# A nanobody against a PepSY domain

An exposed leucine on a β-strand marks the middle of this site on a PepSY domain-containing protein from Gammaproteobacteria. All structures and binding outcomes here are computed predictions, and none comes from an experiment.

Target: MVNKSILLSFLIFTGSFLWAAENKAACENISKAQAVSIAQSAIKGKALSASRSKRGDTVVYRVKVLLENGRVRTILVDGCKGQVIKVD

Starting nanobody: QVQLVESGGGLVQAGGSLRLSCAASGRTFSDKGVGWFRQAPGKERDIVAAISFDGSNTYYADSVKGRFTISRDNAKNTVYLQMNSLKPEDTAVYYCNATGDGDDSGNGFDSWGQGTQVTVSS

Co-folded model of the target and the binder:
């Protein structure tokens, strides 16, 4: 007969392992085209250029977007997660 | 930095056409967006048209849409502005400029050249 306390301890320990594993997901290397698409979804305008750079262990795309008012903004896109970091 | 030289301006009668050229000396600019701008006396410098590094995106100001066409030839390191159906209000100094590498401290373009004068007579 299995002790309920032992089963609860096992489930809690297993749950912690799953959370830790999920927090260390492999980096998906997005393309320049994907970064441009993300930046254009984040702000109304047309992308003019994109550059890729490394900041330590992270990859960042700098996408230059022309706004309707004729000004250019820089959208920083996380190259691993494909998410907007910043709009300058 | 990319240094750009504008050329192709001149005097033309209303309804006429001109083609402006924007050429880089030194570094290539095939990885940069390019904008054409104009400034008439007593007015601010305004964007006219822009083209992305690969030509997939273009922009035109409403005042020139349907009359002006921006294009690029990366093999020649050159961007063009074809101006058709010219009007006296198109009279200005025309400038081209490429997207900068640094942060956007205002316009997001590098530095201005001397420009090329376009004068449209009625």
């Amino acid at each position: 007969m299995v002790n309920k306390s032992i089963l609860l301890s096992f489930l809690i320990f297993t749950g912690s392992f799953l959370w830790a594993a999920e927090n260390k997901a492999a980096c998906e290397n997005i393309s320049k085209a994907q970064a441009v698409s993300i930046a254009q979804s984040a702000i109304k305008g047309k992308a003019l250029s994109a550059s890729r750079s490394k900041r330590g262990d992270t990859v960042v795309y700098r996408v230059k977007v022309l706004l309707e008012n004729g000004r250019v903004r820089t959208i920083l896109v996380d190259g691993c997660k494909g998410q907007v970091i910043k709009v300058d | 930095q990319v240094q750009l030289v504008e050329s192709g301006g001149g005097l033309v009668q209303a309804g006429g056409s001109l083609r402006l050229s924007c050429a880089a000396s030194g570094r290539t600019f095939s990885d940069k967006g390019v904008g054409w701008f104009r400034q008439a006396p007593g007015k601010e410098r305004d964007i006219v048209a822009a083209i992305s590094f690969d030509g997939s995106n273009t922009y035109y100001a409403d005042s020139v849409k349907g009359r002006f066409t921006i294009s690029r030839d990366n093999a020649k390191n050159t961007v063009y502005l074809q101006m058709n159906s010219l009007k006296p209000e198109d009279t200005a100094v025309y400038y081209c400029n490429a997207t900068g590498d640094g942060d956007d401290s205002g316009n997001g373009f590098d530095s201005w050249g001397q420009g090329t004068q376009v004068t449209v007579s009625s």

Numbering is sequential along each chain, with no antibody scheme. Substitutions are always in the nanobody, and each candidate is compared with the baseline, the best design so far.

## The strand face around target Leu48

The first candidate combines p.Gly33Leu, p.Gly102Ser, p.Asn107Thr and p.Gly108Asp. In CDR1, Gly33 grazes target Leu48 and Ser49. In CDR3, the Gly102 backbone hydrogen-bonds to target Lys64, while Asn107 and Gly108 brush target Val72. The calculation strongly disfavors the set and finds no reliable pose. Replacing glycines may cost space or flexibility.

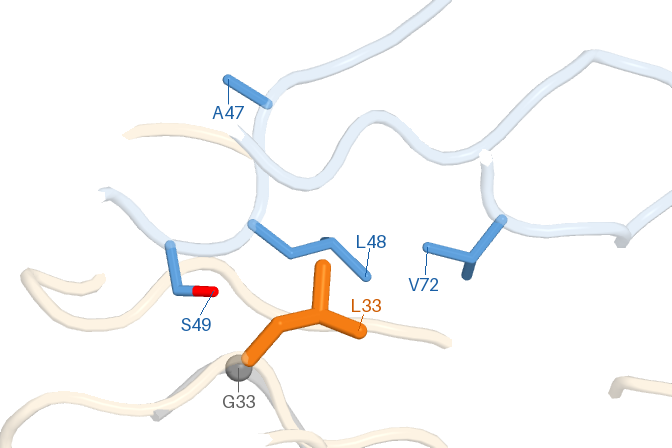
p.Gly33Leu overlaid on the baseline pose, with the old residue gray, the new orange, and target Ala47, Leu48, Ser49 and Val72 blue. Here and below, any dashes link polar atoms that lie close in one sampled model; only those that persist from model to model count as bonds in the text.

Next, p.Ala50Tyr enlarges a CDR2 residue resting on target Leu48, while p.Asp104Gly removes a salt bridge to target Lys64 and hydrogen bonds to Thr74. The pair ranks far worse, with no dependable pose. Tyrosine may crowd the leucine, but its effect cannot be separated from the glycine's.

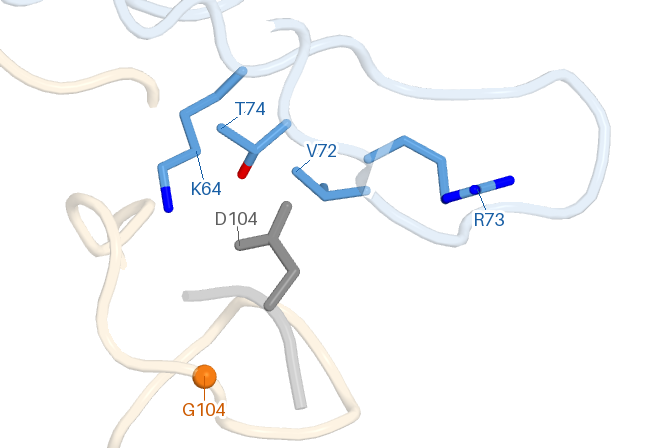
p.Asp104Gly overlaid on the baseline pose near target Lys64, Val72 and Thr74.

The substitution p.Thr99Pro alters a CDR3 residue that lies against target Leu48 and Lys64 and hydrogen-bonds to Ser49. Computed binding drops sharply, and the placement becomes uncertain. Proline's ring probably distorts the base of the loop.

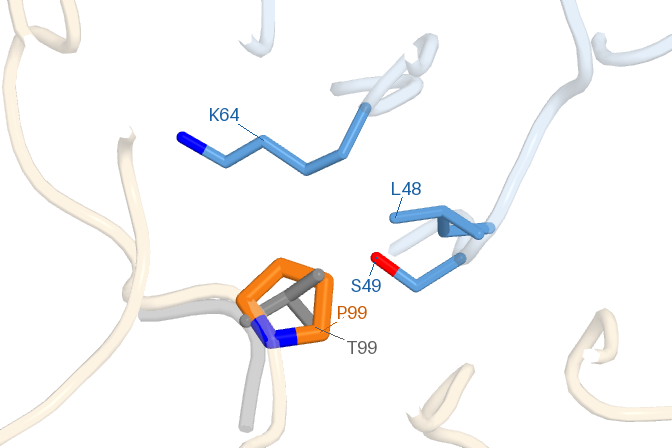
p.Thr99Pro beside target Leu48, Ser49 and Lys64.

## CDR3 and the edge near target Val72

With p.Asp104Trp, an indole replaces the acid that holds target Lys64 and Thr74. The ranking is essentially unchanged, so the baseline stays. Trp104 covers target Leu48 and Val72 and hydrogen-bonds to the Gly70 backbone, while nanobody Phe109 loses both hydrophobic partners. One aromatic seems simply to displace another.

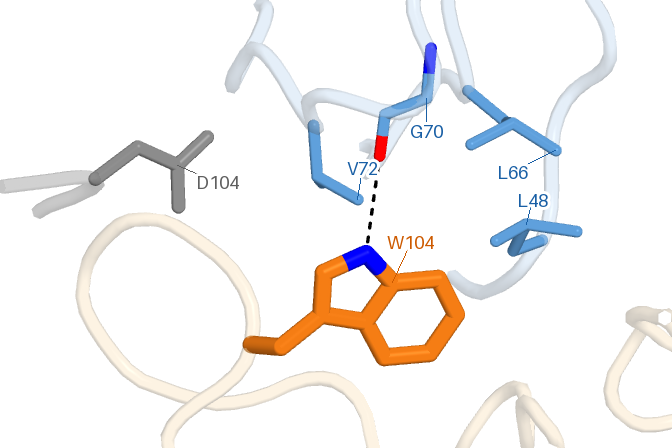
p.Asp104Trp with target Leu48, Leu66, Gly70 and Val72, the old binder overlaid on the new pose.

Another candidate carries p.Phe53Ile, p.Tyr59Arg, p.Gly106Leu and p.Phe109Leu. Phe53 meets target Lys32 and pairs backbones with Leu48, Tyr59 leans on target Leu66, Phe109 covers target Leu48 and Val72, and Gly106 has no steady partner. It ranks far worse and yields no trustworthy pose, plausibly because so much aromatic surface disappears.

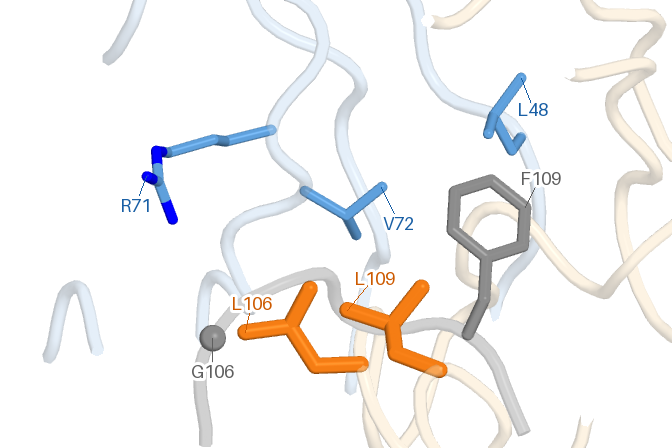
p.Phe109Leu and p.Gly106Leu overlaid on the baseline pose near target Leu48, Arg71 and Val72.

The pair p.Gly106Pro and p.Phe109Trp revisits the unengaged glycine and the ring over target Leu48 and Val72. Computed binding goes up, making this the baseline. Trp109 keeps those contacts and hydrogen-bonds to the target Gly70 backbone, which phenylalanine's ring cannot do. Nanobody Asn107 now pairs backbones with target Val72, and framework Ile47 reaches Gly70. Pro106 has no steady contact but may stiffen the loop, so either substitution could contribute.

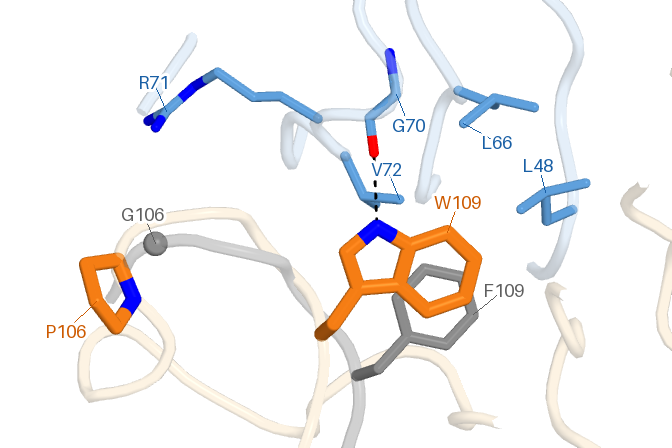
p.Phe109Trp and p.Gly106Pro near target Leu48, Gly70, Arg71 and Val72.

## The loops flanking target Leu48 and Ser49

In CDR2, p.Ser52Glu lengthens a small residue tucked against target Leu48. It is strongly disfavored by the calculation. Glu52 touches target Ala47 and Leu48, but nanobody Ala50 leaves Leu48, Asn57 loses its bond to the Ala47 backbone, and Thr58 loses its bond to Lys46. The larger side chain probably pries CDR2 away.

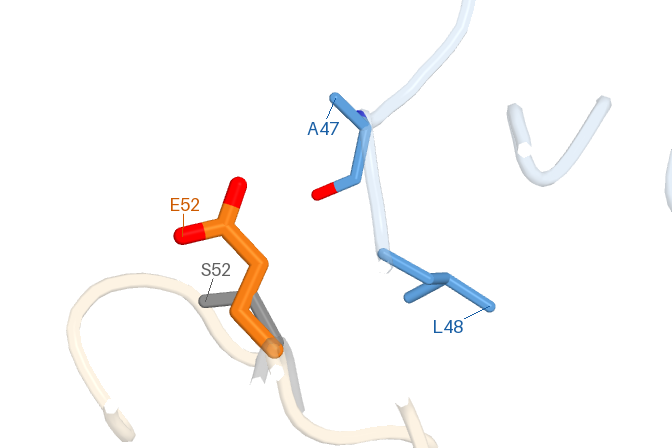
p.Ser52Glu beside target Ala47 and Leu48.

The substitutions p.Lys32Arg and p.Gly102Asn involve light contacts, Lys32 with target Leu48 and Ser49, and Gly102 with target Lys64. The rank holds about level, and neither is kept. Arg32 is as peripheral as the lysine, and Asn102 only skims target Arg62.

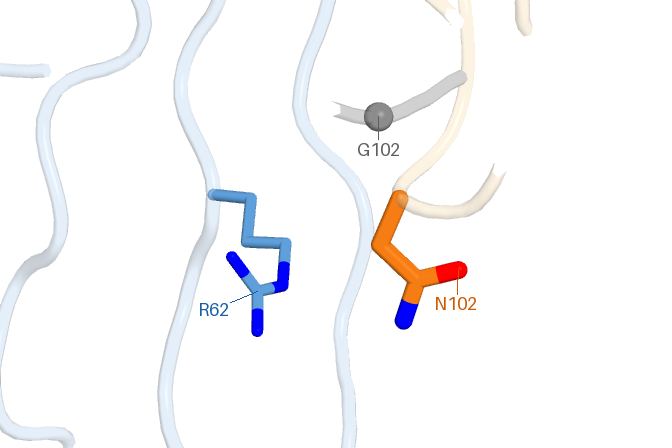
p.Gly102Asn near target Arg62.

The next candidate joins p.Ser52Leu, p.Thr99Leu, p.Asn107Asp and p.Trp109Phe. Ser52 touches target Leu48, and Thr99 contacts Leu48, Ser49, Lys64 and Val72. Asn107 meets target Arg71 and Val72, while Trp109 spans Leu48, Val72 and Gly70. Computed binding falls steeply, leaving no credible pose. Crowding around Leu48 and loss of the indole's hydrogen bond are both possible causes.

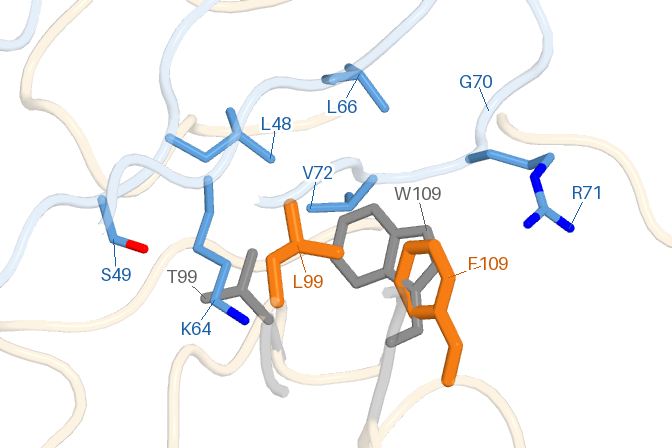
p.Thr99Leu and p.Trp109Phe overlaid on the baseline pose near target Leu48, Lys64, Gly70 and Val72.

Then p.Phe53Trp, p.Thr99Val, p.Gly100Gln and p.Gly102Asn come together. Phe53 touches target Ser49 and the Leu48 backbone, and Thr99 has the contacts just described. The Gly100 backbone bonds to target Lys64, which Gly102 grazes. The calculation favors this set, and it becomes the baseline.

Trp53 spreads over target Lys32, Leu48, Ser49 and Ala50, retaining the backbone bond. Val99 gives up the Ser49 hydrogen bond but keeps the nonpolar contacts. Gln100 preserves the Lys64 bond, Asn102 skims target Arg62, and nanobody Thr58 releases target Lys46. Broader hydrophobic cover may explain the gain, though no substitution is isolated.

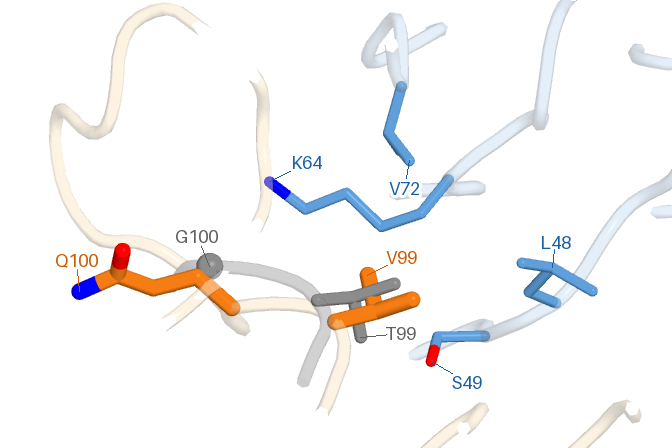
p.Thr99Val and p.Gly100Gln with target Leu48, Ser49, Lys64 and Val72.

## The rim and the CDR2 contacts

In the candidate with p.Asp31Thr and p.Pro106Trp, the old Asp31 brushes target Ser49 and the Pro106 backbone now bonds to target Arg71. It ranks worse. Thr31 stays marginal, and Trp106 merely grazes target Val72 and Asp88. Nanobody Val99 and Asn107 lose their hold on Val72, suggesting that proline helps shape CDR3.

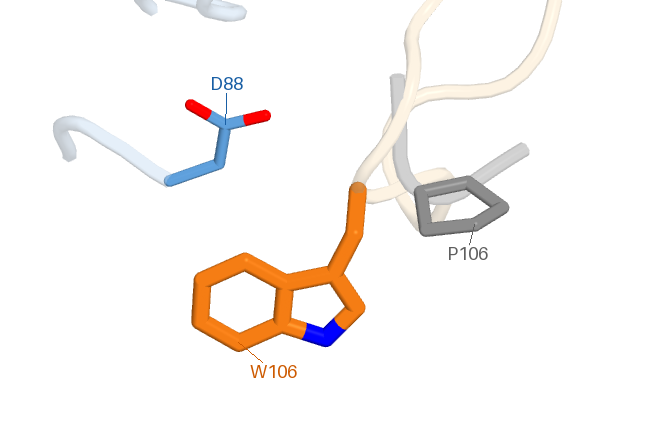
p.Pro106Trp near target Asp88.

The substitution p.Asn57Leu removes a CDR2 amide that hydrogen-bonds to target Gln40 and the Ala47 backbone and rests against Lys46. Computed binding goes down. Leu57 only touches Ala47: although similar in size, it cannot make those hydrogen bonds, which likely explains the loss.

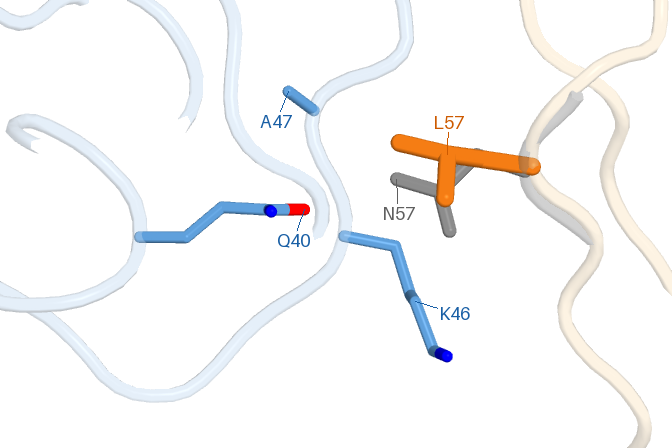
p.Asn57Leu with target Gln40, Lys46 and Ala47.

With p.Ile51Val and p.Asp101Met, the residues replaced are one that grazes target Leu48 and one whose backbone bonds to target Lys64. The calculation shows no clear preference, and the baseline stands. Val51 remains marginal, Met101 settles against target Ser49, and nanobody Asn57 slips off target Lys46. The gains and losses may cancel.

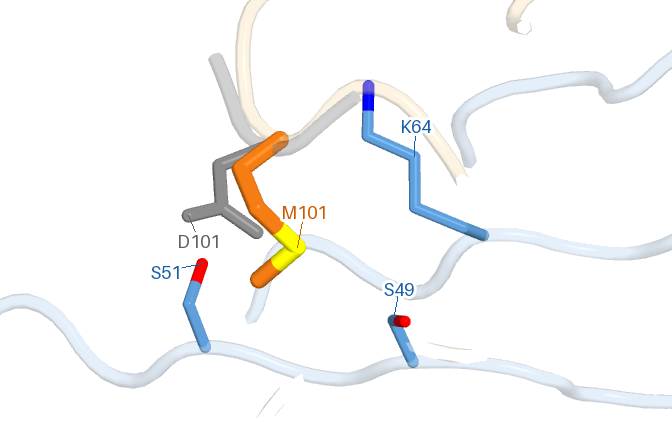
p.Asp101Met near target Ser49, Ser51 and Lys64.

Now p.Lys32Arg returns alone, at the CDR1 position that brushes target Leu48 and Ser49. It ranks better and is carried forward. Arg32 touches the same residues just as lightly, and nanobody Gln100 loses its bond to target Lys64, so the contacts do not explain the gain.

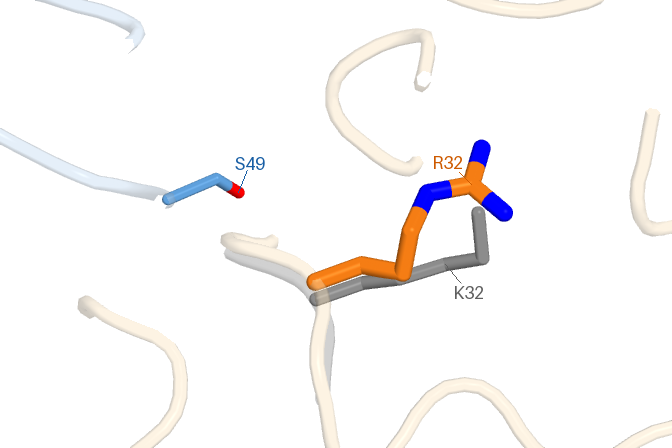
p.Lys32Arg near target Ser49.

A further candidate combines p.Gly33Asp, p.Ile51Leu, p.Ser52Asp and p.Tyr59Gly. Gly33 now makes backbone hydrogen bonds with target Leu48 and Ser49, Ile51 and Ser52 adjoin Leu48, and Tyr59 covers target Leu66. The set is heavily disfavored, and no pose is convincing. Charges forced beside Leu48 and an uncovered Leu66 could both contribute.

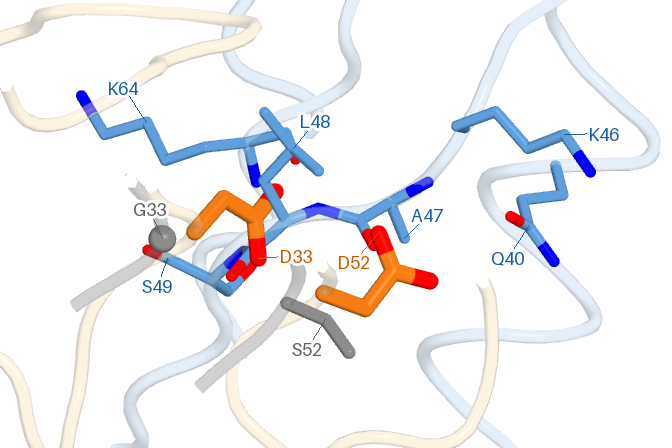
p.Gly33Asp and p.Ser52Asp overlaid on the baseline pose near target Ala47, Leu48 and Ser49.

The substitutions p.Ser52Asp, p.Asn57Leu, p.Asp101Glu and p.Pro106Gln span CDR2 and CDR3. Ser52 touches target Leu48, Asn57 bonds to Gln40 and Ala47, Asp101 skims Arg62 and Lys64, and the Pro106 backbone bonds to Arg71. This candidate ranks far worse. Asp52, Glu101 and Gln106 keep their predecessors' contacts, while Leu57 trades its hydrogen bonds for contact with target Lys46. That loss and a carboxylate against Leu48 are the likeliest costs.

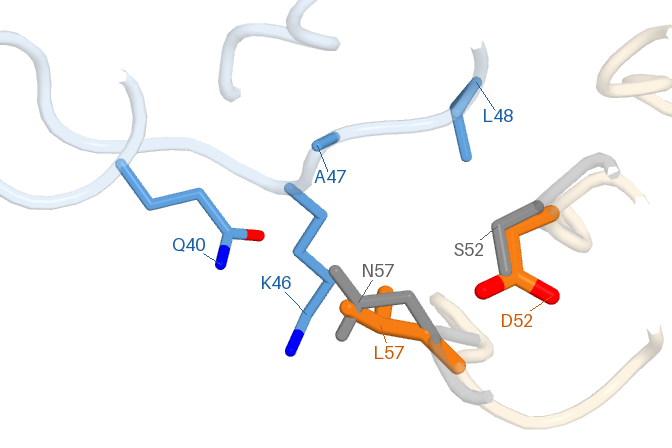
p.Asn57Leu and p.Ser52Asp with target Gln40, Lys46, Ala47 and Leu48.

## The whole interface

The best design carries p.Lys32Arg, p.Phe53Trp, p.Thr99Val, p.Gly100Gln, p.Gly102Asn, p.Gly106Pro and p.Phe109Trp. It ranks far better than the start, with a confidently predicted interface.

Final nanobody: QVQLVESGGGLVQAGGSLRLSCAASGRTFSDRGVGWFRQAPGKERDIVAAISWDGSNTYYADSVKGRFTISRDNAKNTVYLQMNSLKPEDTAVYYCNAVQDNDDSPNGWDSWGQGTQVTVSS

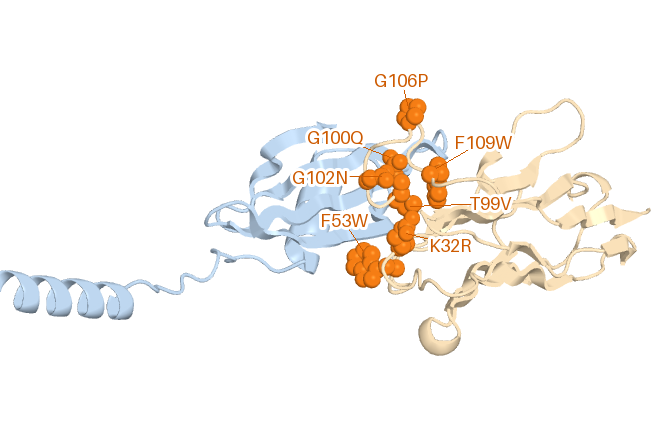
The final complex, target pale blue and nanobody pale orange, with side chains that differ from the start as orange spheres.

The predictions favor a close hydrophobic fit around target Leu48 and Val72. Nanobody Gly33, Ala50 and Ser52 stay small, compact Val99 sits centrally, and Trp53 and Trp109 cover the flanks, with Trp109 also bonding to target Gly70. Nanobody Ile47 and Tyr59 cover target Leu66.

At the edges, they favor an amide at nanobody position 57 for target Gln40 and Ala47, and a CDR3 whose Pro106 and Asn107 backbones meet target Arg71 and Val72. In the final model, nanobody Asp103 forms salt bridges with target Arg62 and Lys64 and bonds to Thr74, though it lies near the like-charged Asp88.

The clearest things the predictions advise against are glutamate at nanobody position 52, proline at 99 and leucine at 57. Enlarging Gly33 or Ala50 and removing interface aromatics also look unfavorable, though that evidence comes only from combined substitutions.